The target is an EspG family protein from Pseudonocardiaceae: MRLGDSGWFSLHPGEFFLLWTGLGLGELPPALGVASAGRTSAARARLRDSVDRSLQERGLGTVGEPDRDVAALLEALAASTVRADLEIVTEGGTFRAVGGSGPYGHVTAGFVEDELEIKIGPVSEYTLVSTMFGAVDPLPAGVGSPGNVPVEDYLRACRAGEHGGADAFLDVLRGAGARPVEANTFLRAIRDARSAGRFGVGVDDGAGRWSRASSTVNWVDTAAGRYALRRKDGWVTVTPVDPQRLLGMAEELVGEVAPGRL

The starting binder is a nanobody: QVQLVESGGGLVQPGGSLRLSCAASGFTYINPGETWVRQAPGKGPEWIATIYPDGDTSYADSTKGRFTISRDNAKNTLYLQMTSLKPEDTALYYCARKVFDPDDFRYKIYRGPGTQVTVSS

Backbone model:
């Protein structure tokens, strides 16, 4: 469906798959999570007939002759050389998004799995990350003090908590030297999480080889607010974050991985 | 390893009640919660309710007030009490567990095979 004059479109996953394949664009963006469809020639043909009717009814052409603006967005995403990815898992389901920047422009696509809906549209180099983060609910920073512990102590505490609950988790962290306030922040973040998010970035080196950042921006949402989680250099850090700080962390990651290209 | 097995489905008349059970093993305290999901023929999965280890619950609007999620920790069993059943409640009902993976800070989802509920005259 054409979404007004914004240059944004709404597609069913089957439409996205057949349009992408029909344009000869190669591998679907893995981070978007769109499945291949039509396991047999007959199933593929029925899907195509259904998709052609659906596209035509909405003025979006057919798989063989797609709307020019839709095709341009798909081609720009396929040709991108910098890609960001976003995954949000909530009680209501999973949202996945990809943002791409390259020679044909800047595009983002978001997939709400439970609604079987992909929204795709143009962005600018300055709004790609913030547009992707539009799917992230504005939640206040979590209660508590930041914490920082060695990875081995964190993982041992998690194993203890699996069997002995909150007290066992806290005992391990405190026994390893974590201050009580730090240990409590870790517990809030990992025990009470109701949703989680992840943002990553990758760059094509110009020869078709992708280099993805080894770290990602990760967060959890709790009744007490949002916490960022990071594993780096043998340490795990938990940090209460508000919406502005979280977006800033994502933009910093892009700047580290793709300086001046997004 | 988490394993989930549902039971308690069957044929029931409109307005009737059923109680579904989900037996779980490998359960951990740091999980974000346990969930009931249903899938009607030809439709996508529909989230129904979640219960967290501290007893907090959340419900979808479509079943709020008619369905109650609960848990017996001693039996490691999840329940869904369904009342005022309608033909549109006919579906495969399965339980799922979203588990937070501390290594990579991601949810993992485990599901059972489901139990059929059919509401018809």
């Amino acid at each position: 469906m054409r979404l007004g004059d914004s240059g944004w479109f709404s597609l069913h996953p089957g439409e996205f798959f057949l349009l992408w394949t029909g344009l000869g664009l190669g591998e679907l963006p893995p981070a978007l999570g769109v499945a291949s469809a039509g396991r047999t020639s007959a199933a593929r043909a029925r899907l195509r007939d259904s998709v052609d009717r659906s596209l035509q009814e909405r003025g979006l052409g057919t798989v063989g002759e797609p709307d020019r603006d839709v095709a341009a967005l798909l081609e720009a995403l396929a040709a991108s050389t910098v890609r960001a990815d976003l995954e949000i898992v909530t009680e209501g389901g999973t949202f996945r998004a990809v943002g791409g920047s390259g020679p044909y422009g800047h595009v983002t696509a978001g997939f709400v799995e439970d609604e079987l809906e992909i929204k795709i549209g143009p962005v600018s180099e300055y709004t790609l990350v913030s547009t992707m983060f539009g799917a992230v609910d504005p939640l206040p920073a979590g209660v508590g003090s930041p914490g920082n512990v060695p990875v081995e102590d964190y993982l041992r505490a998690c194993r203890a908590g699996e069997h002995g609950g909150a007290d066992a988790f806290l005992d391990v962290l405190r026994g390893a030297g974590a201050r009580p306030v730090e240990a409590n922040t870790f517990l809030r973040a990992i025990r009470d999480a109701r949703s989680a998010g992840r943002f990553g970035v990758g760059v094509d080196d110009g020869a078709g080889r992708w280099s993805r950042a080894s770290s990602t921006v990760n967060w959890v949402d709790t009744a007490a607010g949002r916490y960022a989680l990071r594993r780096k250099d043998g340490w795990v850090t938990v940090t209460p974050v508000d919406p502005q700080r979280l977006l800033g962390m994502a933009e910093e990651l892009v700047g580290e991985v793709a300086p001046g290209r997004l | 390893q988490v394993q989930l097995v549902e039971s308690g489905g069957g044929l029931v008349q409109p307005g009737g009640s059923l109680r579904l059970s989900c037996a779980a093993s490998g359960f951990t305290y740091i999980n974000p919660g346990e969930t009931w999901v249903r899938q009607a023929p030809g439709k996508g999965p529909e989230w129904i309710a979640t219960i967290y280890p501290d007893g907090d619950t959340s419900y979808a609007d479509s079943t709020k007030g008619r369905f109650t999620i609960s848990r017996d920790n001693a039996k490691n069993t999840l329940y869904l009490q369904m009342t005022s059943l309608k033909p549109e409640d006919t579906a495969l009902y399965y339980c799922a567990r979203k588990v937070f993976d501390p290594d990579d800070f991601r949810y993992k989802i485990y599901r059972g095979p489901g139990t059929q509920v059919t509401v018809s005259s």

The site spans target strands carrying Glu87, Val89 and Arg194, a loop bearing Glu91, and a helical surface around Tyr154, Glu162 and Ile190. Residues are numbered sequentially along each chain, not by an antibody scheme. All structures and outcomes here are computed, and none has been measured.

## Position 107

What happens with Tyr107 to Leu in CDR3, where the tyrosine lies against target Val89 and Arg194 through Ala196 and hydrogen-bonds to the nearby backbone?

Predicted affinity rises, and this candidate becomes the baseline for further replacements. Leucine touches target Ser195 and Ala196, while binder Lys98 gains a salt bridge to target Glu91. The tyrosine's hydrogen bonds appear dispensable.

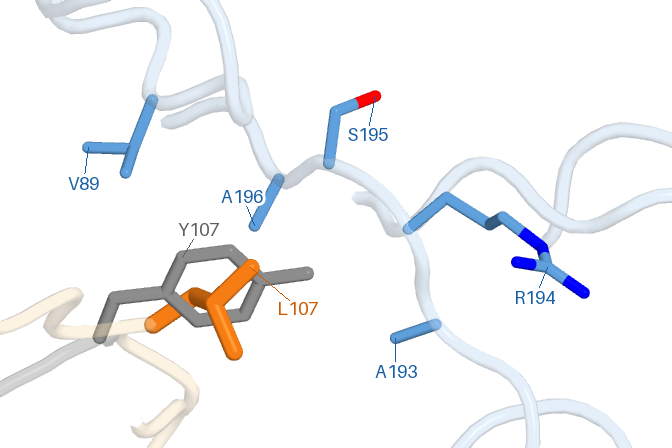
Tyr107 (gray) to Leu (orange), with target Val89 and Ala193 through Ala196 (blue). Each close-up shows one of several predicted models, with close polar atoms joined by dashes; the text counts only contacts that most of the models share.

## Position 98

How does Lys98 to Ile fare, given this CDR3 lysine's salt bridge to target Glu91?

It is about level by the score, so the baseline stands. Isoleucine only grazes target Ala193 and Arg194, suggesting that the bridge adds little overall.

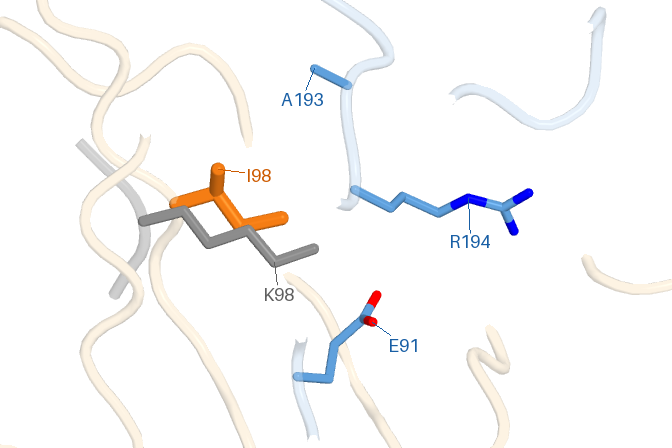
Lys98 to Ile, with target Glu91, Ala193 and Arg194.

## Positions 30, 32 and 105

What of Ile30 to Leu and Pro32 to Ile in CDR1, with Phe105 to Pro in CDR3? The old residues touch, respectively, target Gly161 and Glu162, Ala193, and a patch including Tyr154, Asn218 and Leu229.

Predicted affinity hardly moves, and none is kept. Leu30 meets target Cys158 and Arg159, Ile32 meets target Ile190, and Pro105 retains only target Tyr154 and Arg231. Gains and losses may cancel.

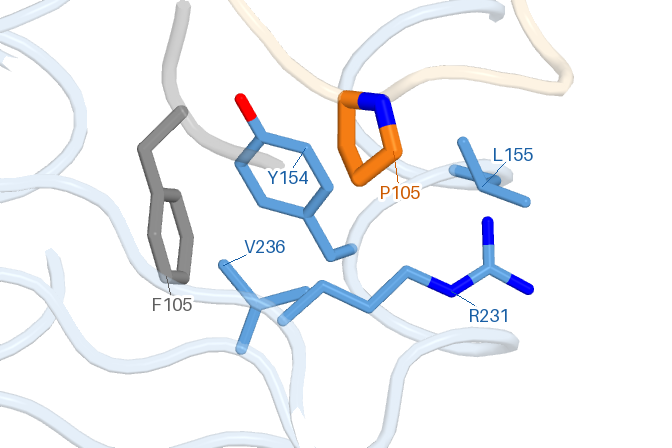
Phe105 to Pro, the old binder overlaid on the new pose, with target Tyr154, Leu155, Arg231 and Val236.

## Positions 53, 103 and 105

What follows from Pro53 to Leu, Asp103 to Glu and Phe105 to Leu? Pro53 in CDR2 has no stable contact, Asp103 in CDR3 pairs with target Arg231, and Phe105 covers the patch around target Leu229.

Predicted affinity rises sharply, and all three enter the baseline. In a shifted pose, Glu103 rests against target Leu155 and Cys158, Leu105 makes a backbone hydrogen bond to target Asn218, and Leu53 has no steady partner. Binder Tyr29 also gains contact with target Gly161, Gly165 and Ala166. A closer fit to the helical surface may explain the gain, though no single replacement can be credited.

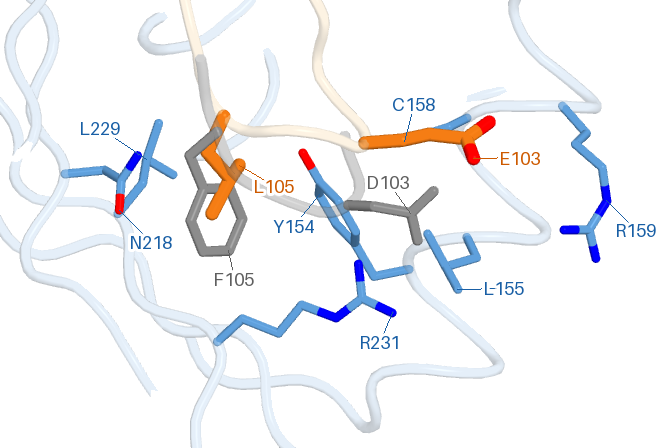
Phe105 to Leu and Asp103 to Glu, with target Leu155, Cys158, Asn218, Leu229 and Arg231.

## Position 29

What does Tyr29 to Asn do, where the CDR1 ring lies across target Gly161, Glu162, Gly165, Ala166, Phe169, Leu187 and Ile190?

The candidate is inferior by the score and is dropped. Asparagine merely brushes target Gly161 through His163, and is probably too small and polar for this largely nonpolar patch.

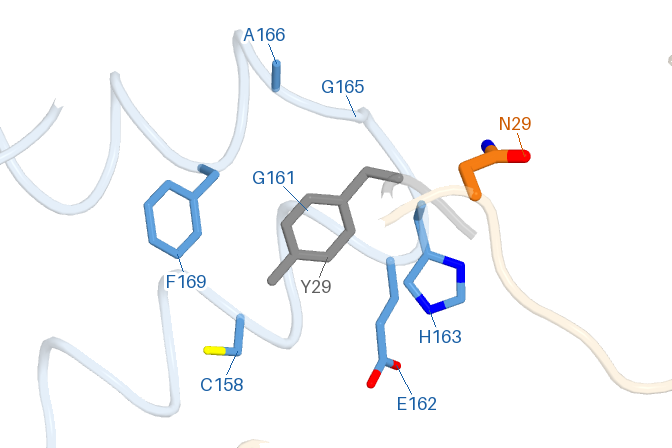
Tyr29 to Asn, with target Gly161, Glu162, His163, Gly165, Ala166 and Phe169.

## Position 58

Binder Ser58 in CDR2 hydrogen-bonds to target Glu91, so what comes of Ser58 to Glu?

Predicted affinity falls, and serine stays. The new glutamate makes scant contact with target Glu91, and binder Lys98 loses its bond to that residue's backbone. Added bulk or repulsion between the acids could be responsible.

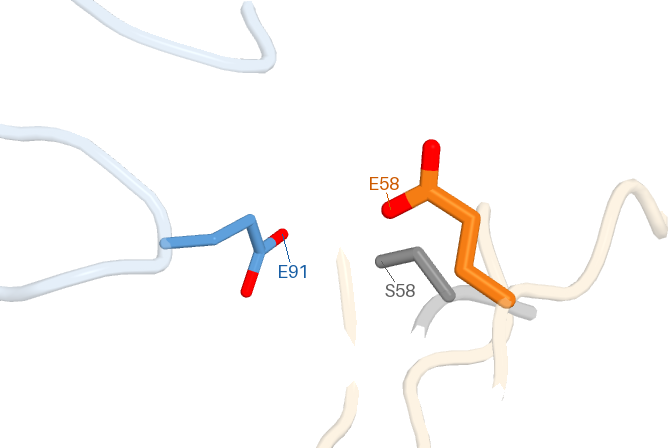
Ser58 to Glu, with target Glu91.

## Position 56

How does Asp56 to Gln compare, when this CDR2 aspartate forms a salt bridge with target Arg194?

By the score it is inferior, leaving the baseline as it is. Glutamine hydrogen-bonds to the same arginine, but a neutral amide likely attracts it less than a carboxylate does.

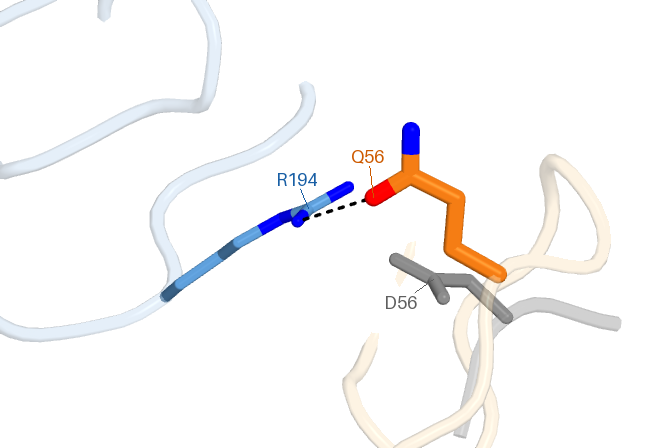
Asp56 to Gln, with target Arg194.

## Positions 58 and 106

What if Ser58 to Gly accompanies Arg106 to Lys? The serine bonds to target Glu91, while the CDR3 arginine pairs with target Glu87 and leans on target Arg198.

Predicted affinity is essentially unchanged, and neither is adopted. The hydrogen bond and salt bridge both disappear, and lysine remains near the like charge of target Arg198. Neither lost bond seems essential.

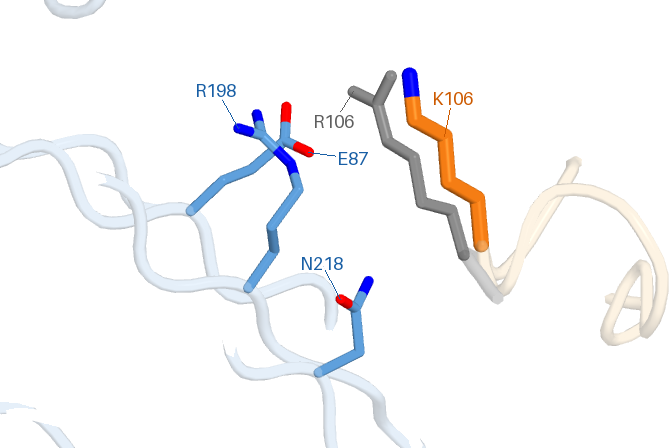
Arg106 to Lys, with target Glu87, Arg198 and Asn218.

## Positions 52 and 58

What about Tyr52 to Asn with Ser58 to His? Both old CDR2 residues hydrogen-bond to target Glu91, and the tyrosine also touches target Arg194.

Predicted affinity falls steeply, so the baseline holds. Neither new residue keeps a stable contact, and binder Tyr29 loses target Phe169 and Ile190. Removing the ring, crowding position 58, or both may unsettle the interface.

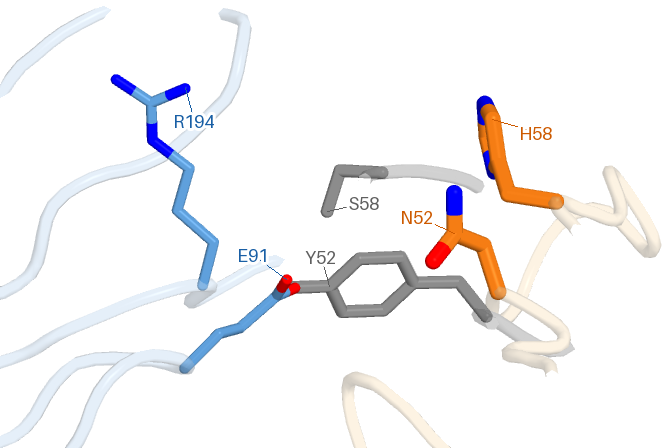
Tyr52 to Asn and Ser58 to His, with target Glu91 and Arg194.

## Positions 56 and 109

How do Asp56 to Gly and Ile109 to Phe fare, where the aspartate pairs with target Arg194 and the CDR3 isoleucine touches target Val89?

This candidate is inferior by the score and is set aside. Phenylalanine still touches the valine, but glycine has no partner. The lost salt bridge is the likelier cause, since glutamine at 56 also lowers predicted affinity.

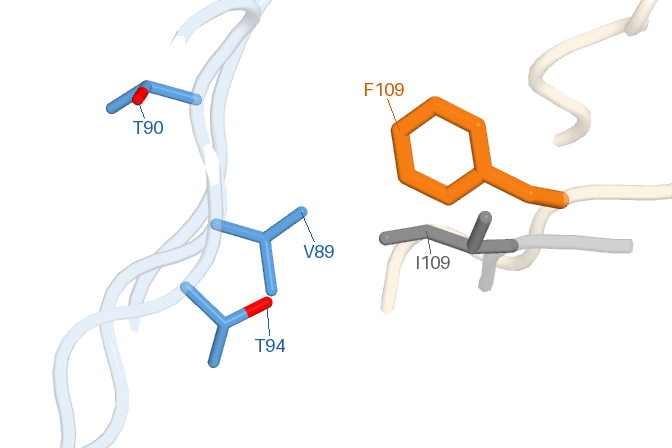
Ile109 to Phe, with target Val89, Thr90 and Thr94.

## Positions 29 and 107

What results from Tyr29 to Phe with Leu107 to Glu? The tyrosine covers the patch around target Phe169, and the leucine now touches target Val89 and Ser195.

The candidate is superior by the score and becomes the baseline. Phe29 keeps the patch except for target Glu162, Glu107 touches target Val89, and binder Ile30 gains target Arg191. A ring without a hydroxyl may suit the nonpolar surface, but either replacement could account for the gain.

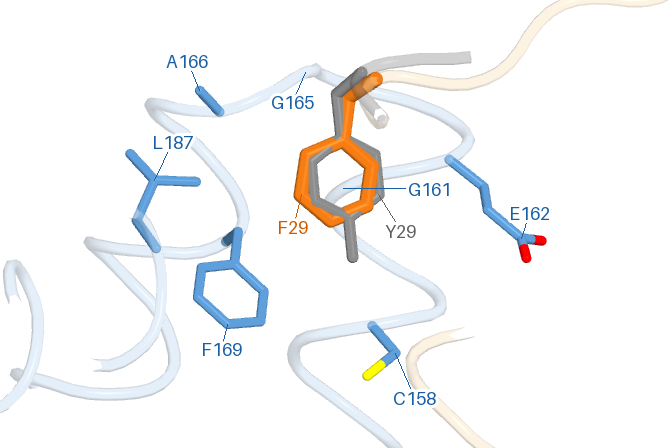
Tyr29 to Phe, with target Gly161, Glu162, Gly165, Ala166, Phe169 and Leu187.

## Position 29 again

What happens with Phe29 to Glu, where the ring contacts target Phe169, Leu187 and Ile190?

Predicted affinity falls a long way, and phenylalanine stays. The binder cannot be placed reliably, so its new contacts are unknown. Burying a charge against this patch would presumably be costly.

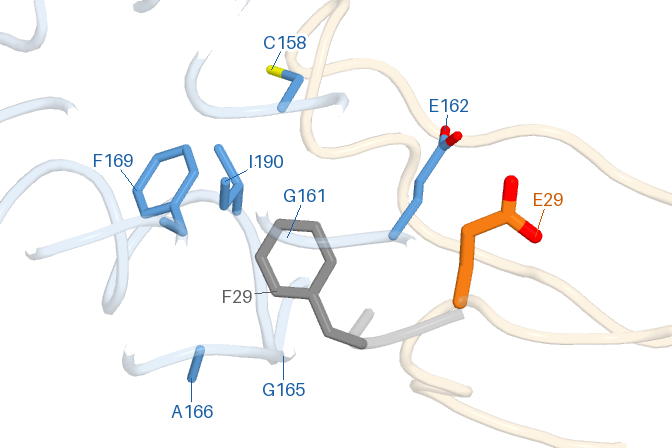
Phe29 to Glu, overlaid on the earlier pose, with target Gly165, Ala166, Phe169 and Ile190.

## Position 31

What does Asn31 to Thr change? This CDR1 asparagine rests on target Arg191, bonds to it backbone to backbone, and hydrogen-bonds to target Asp192.

The candidate is far inferior by the score and is discarded. Threonine preserves only the backbone bond, probably because its short, branched side chain lacks the amide's reach.

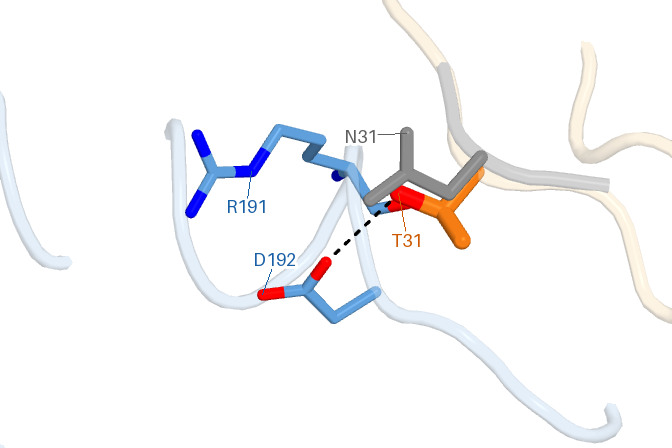
Asn31 to Thr, with target Arg191 and Asp192.

## Positions 28 and 58

Where do Thr28 to Ala and Ser58 to Asp lead, when the CDR1 threonine skims target Glu162 and the serine bonds to target Glu91?

Predicted affinity falls, and neither is retained. Alanine has no lasting contact, while aspartate sits against the like charge of target Glu91. Binder Lys98 again loses its bond to that residue's backbone, as with glutamate at 58, which suggests the acid is the cause.

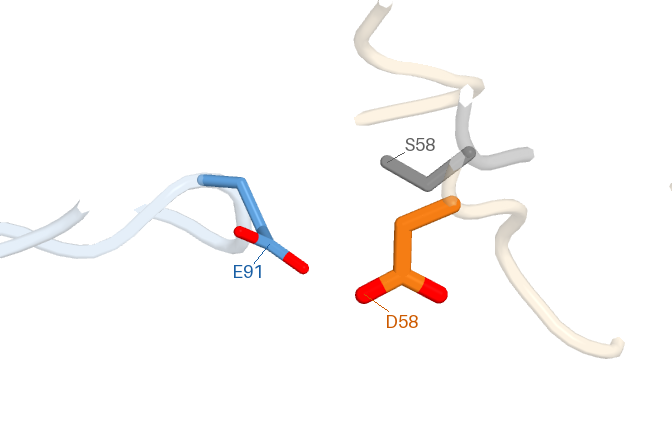
Ser58 to Asp, with target Glu91.

## The resulting design

The best design, far superior to the start by the score and with a confidently predicted interface, is: QVQLVESGGGLVQPGGSLRLSCAASGFTFINPGETWVRQAPGKGPEWIATIYLDGDTSYADSTKGRFTISRDNAKNTLYLQMTSLKPEDTALYYCARKVFDPEDLREKIYRGPGTQVTVSS

It carries Tyr29 to Phe, Pro53 to Leu, Asp103 to Glu, Phe105 to Leu and, by way of leucine, Tyr107 to Glu.

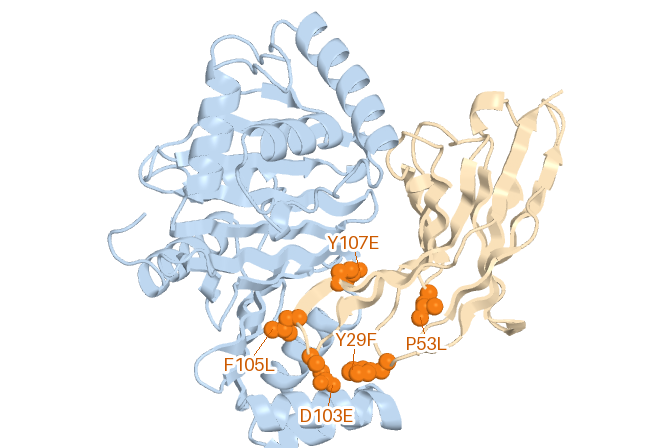
The final complex, with the target pale blue, the binder pale orange and side chains changed from the start as orange spheres.

What does this target want from a binder?

In CDR1, the predictions favor an aromatic ring at 29 against the nonpolar helical patch, and asparagine at 31 beside target Arg191 and Asp192. In CDR2 they favor aspartate at 56 facing target Arg194, a small uncharged residue at 58 beside target Glu91, and probably tyrosine at 52.

In CDR3, Glu103 and Leu105 are favored as a group with Leu53 of CDR2. Binder Phe100 sits among target Ile190, Val220 and Leu229, though no candidate tests it, while positions 98, 106 and 107 appear more tolerant.

The predictions argue against a small polar or acidic residue at 29, threonine at 31, losing the charge at 56, and an acid at 58.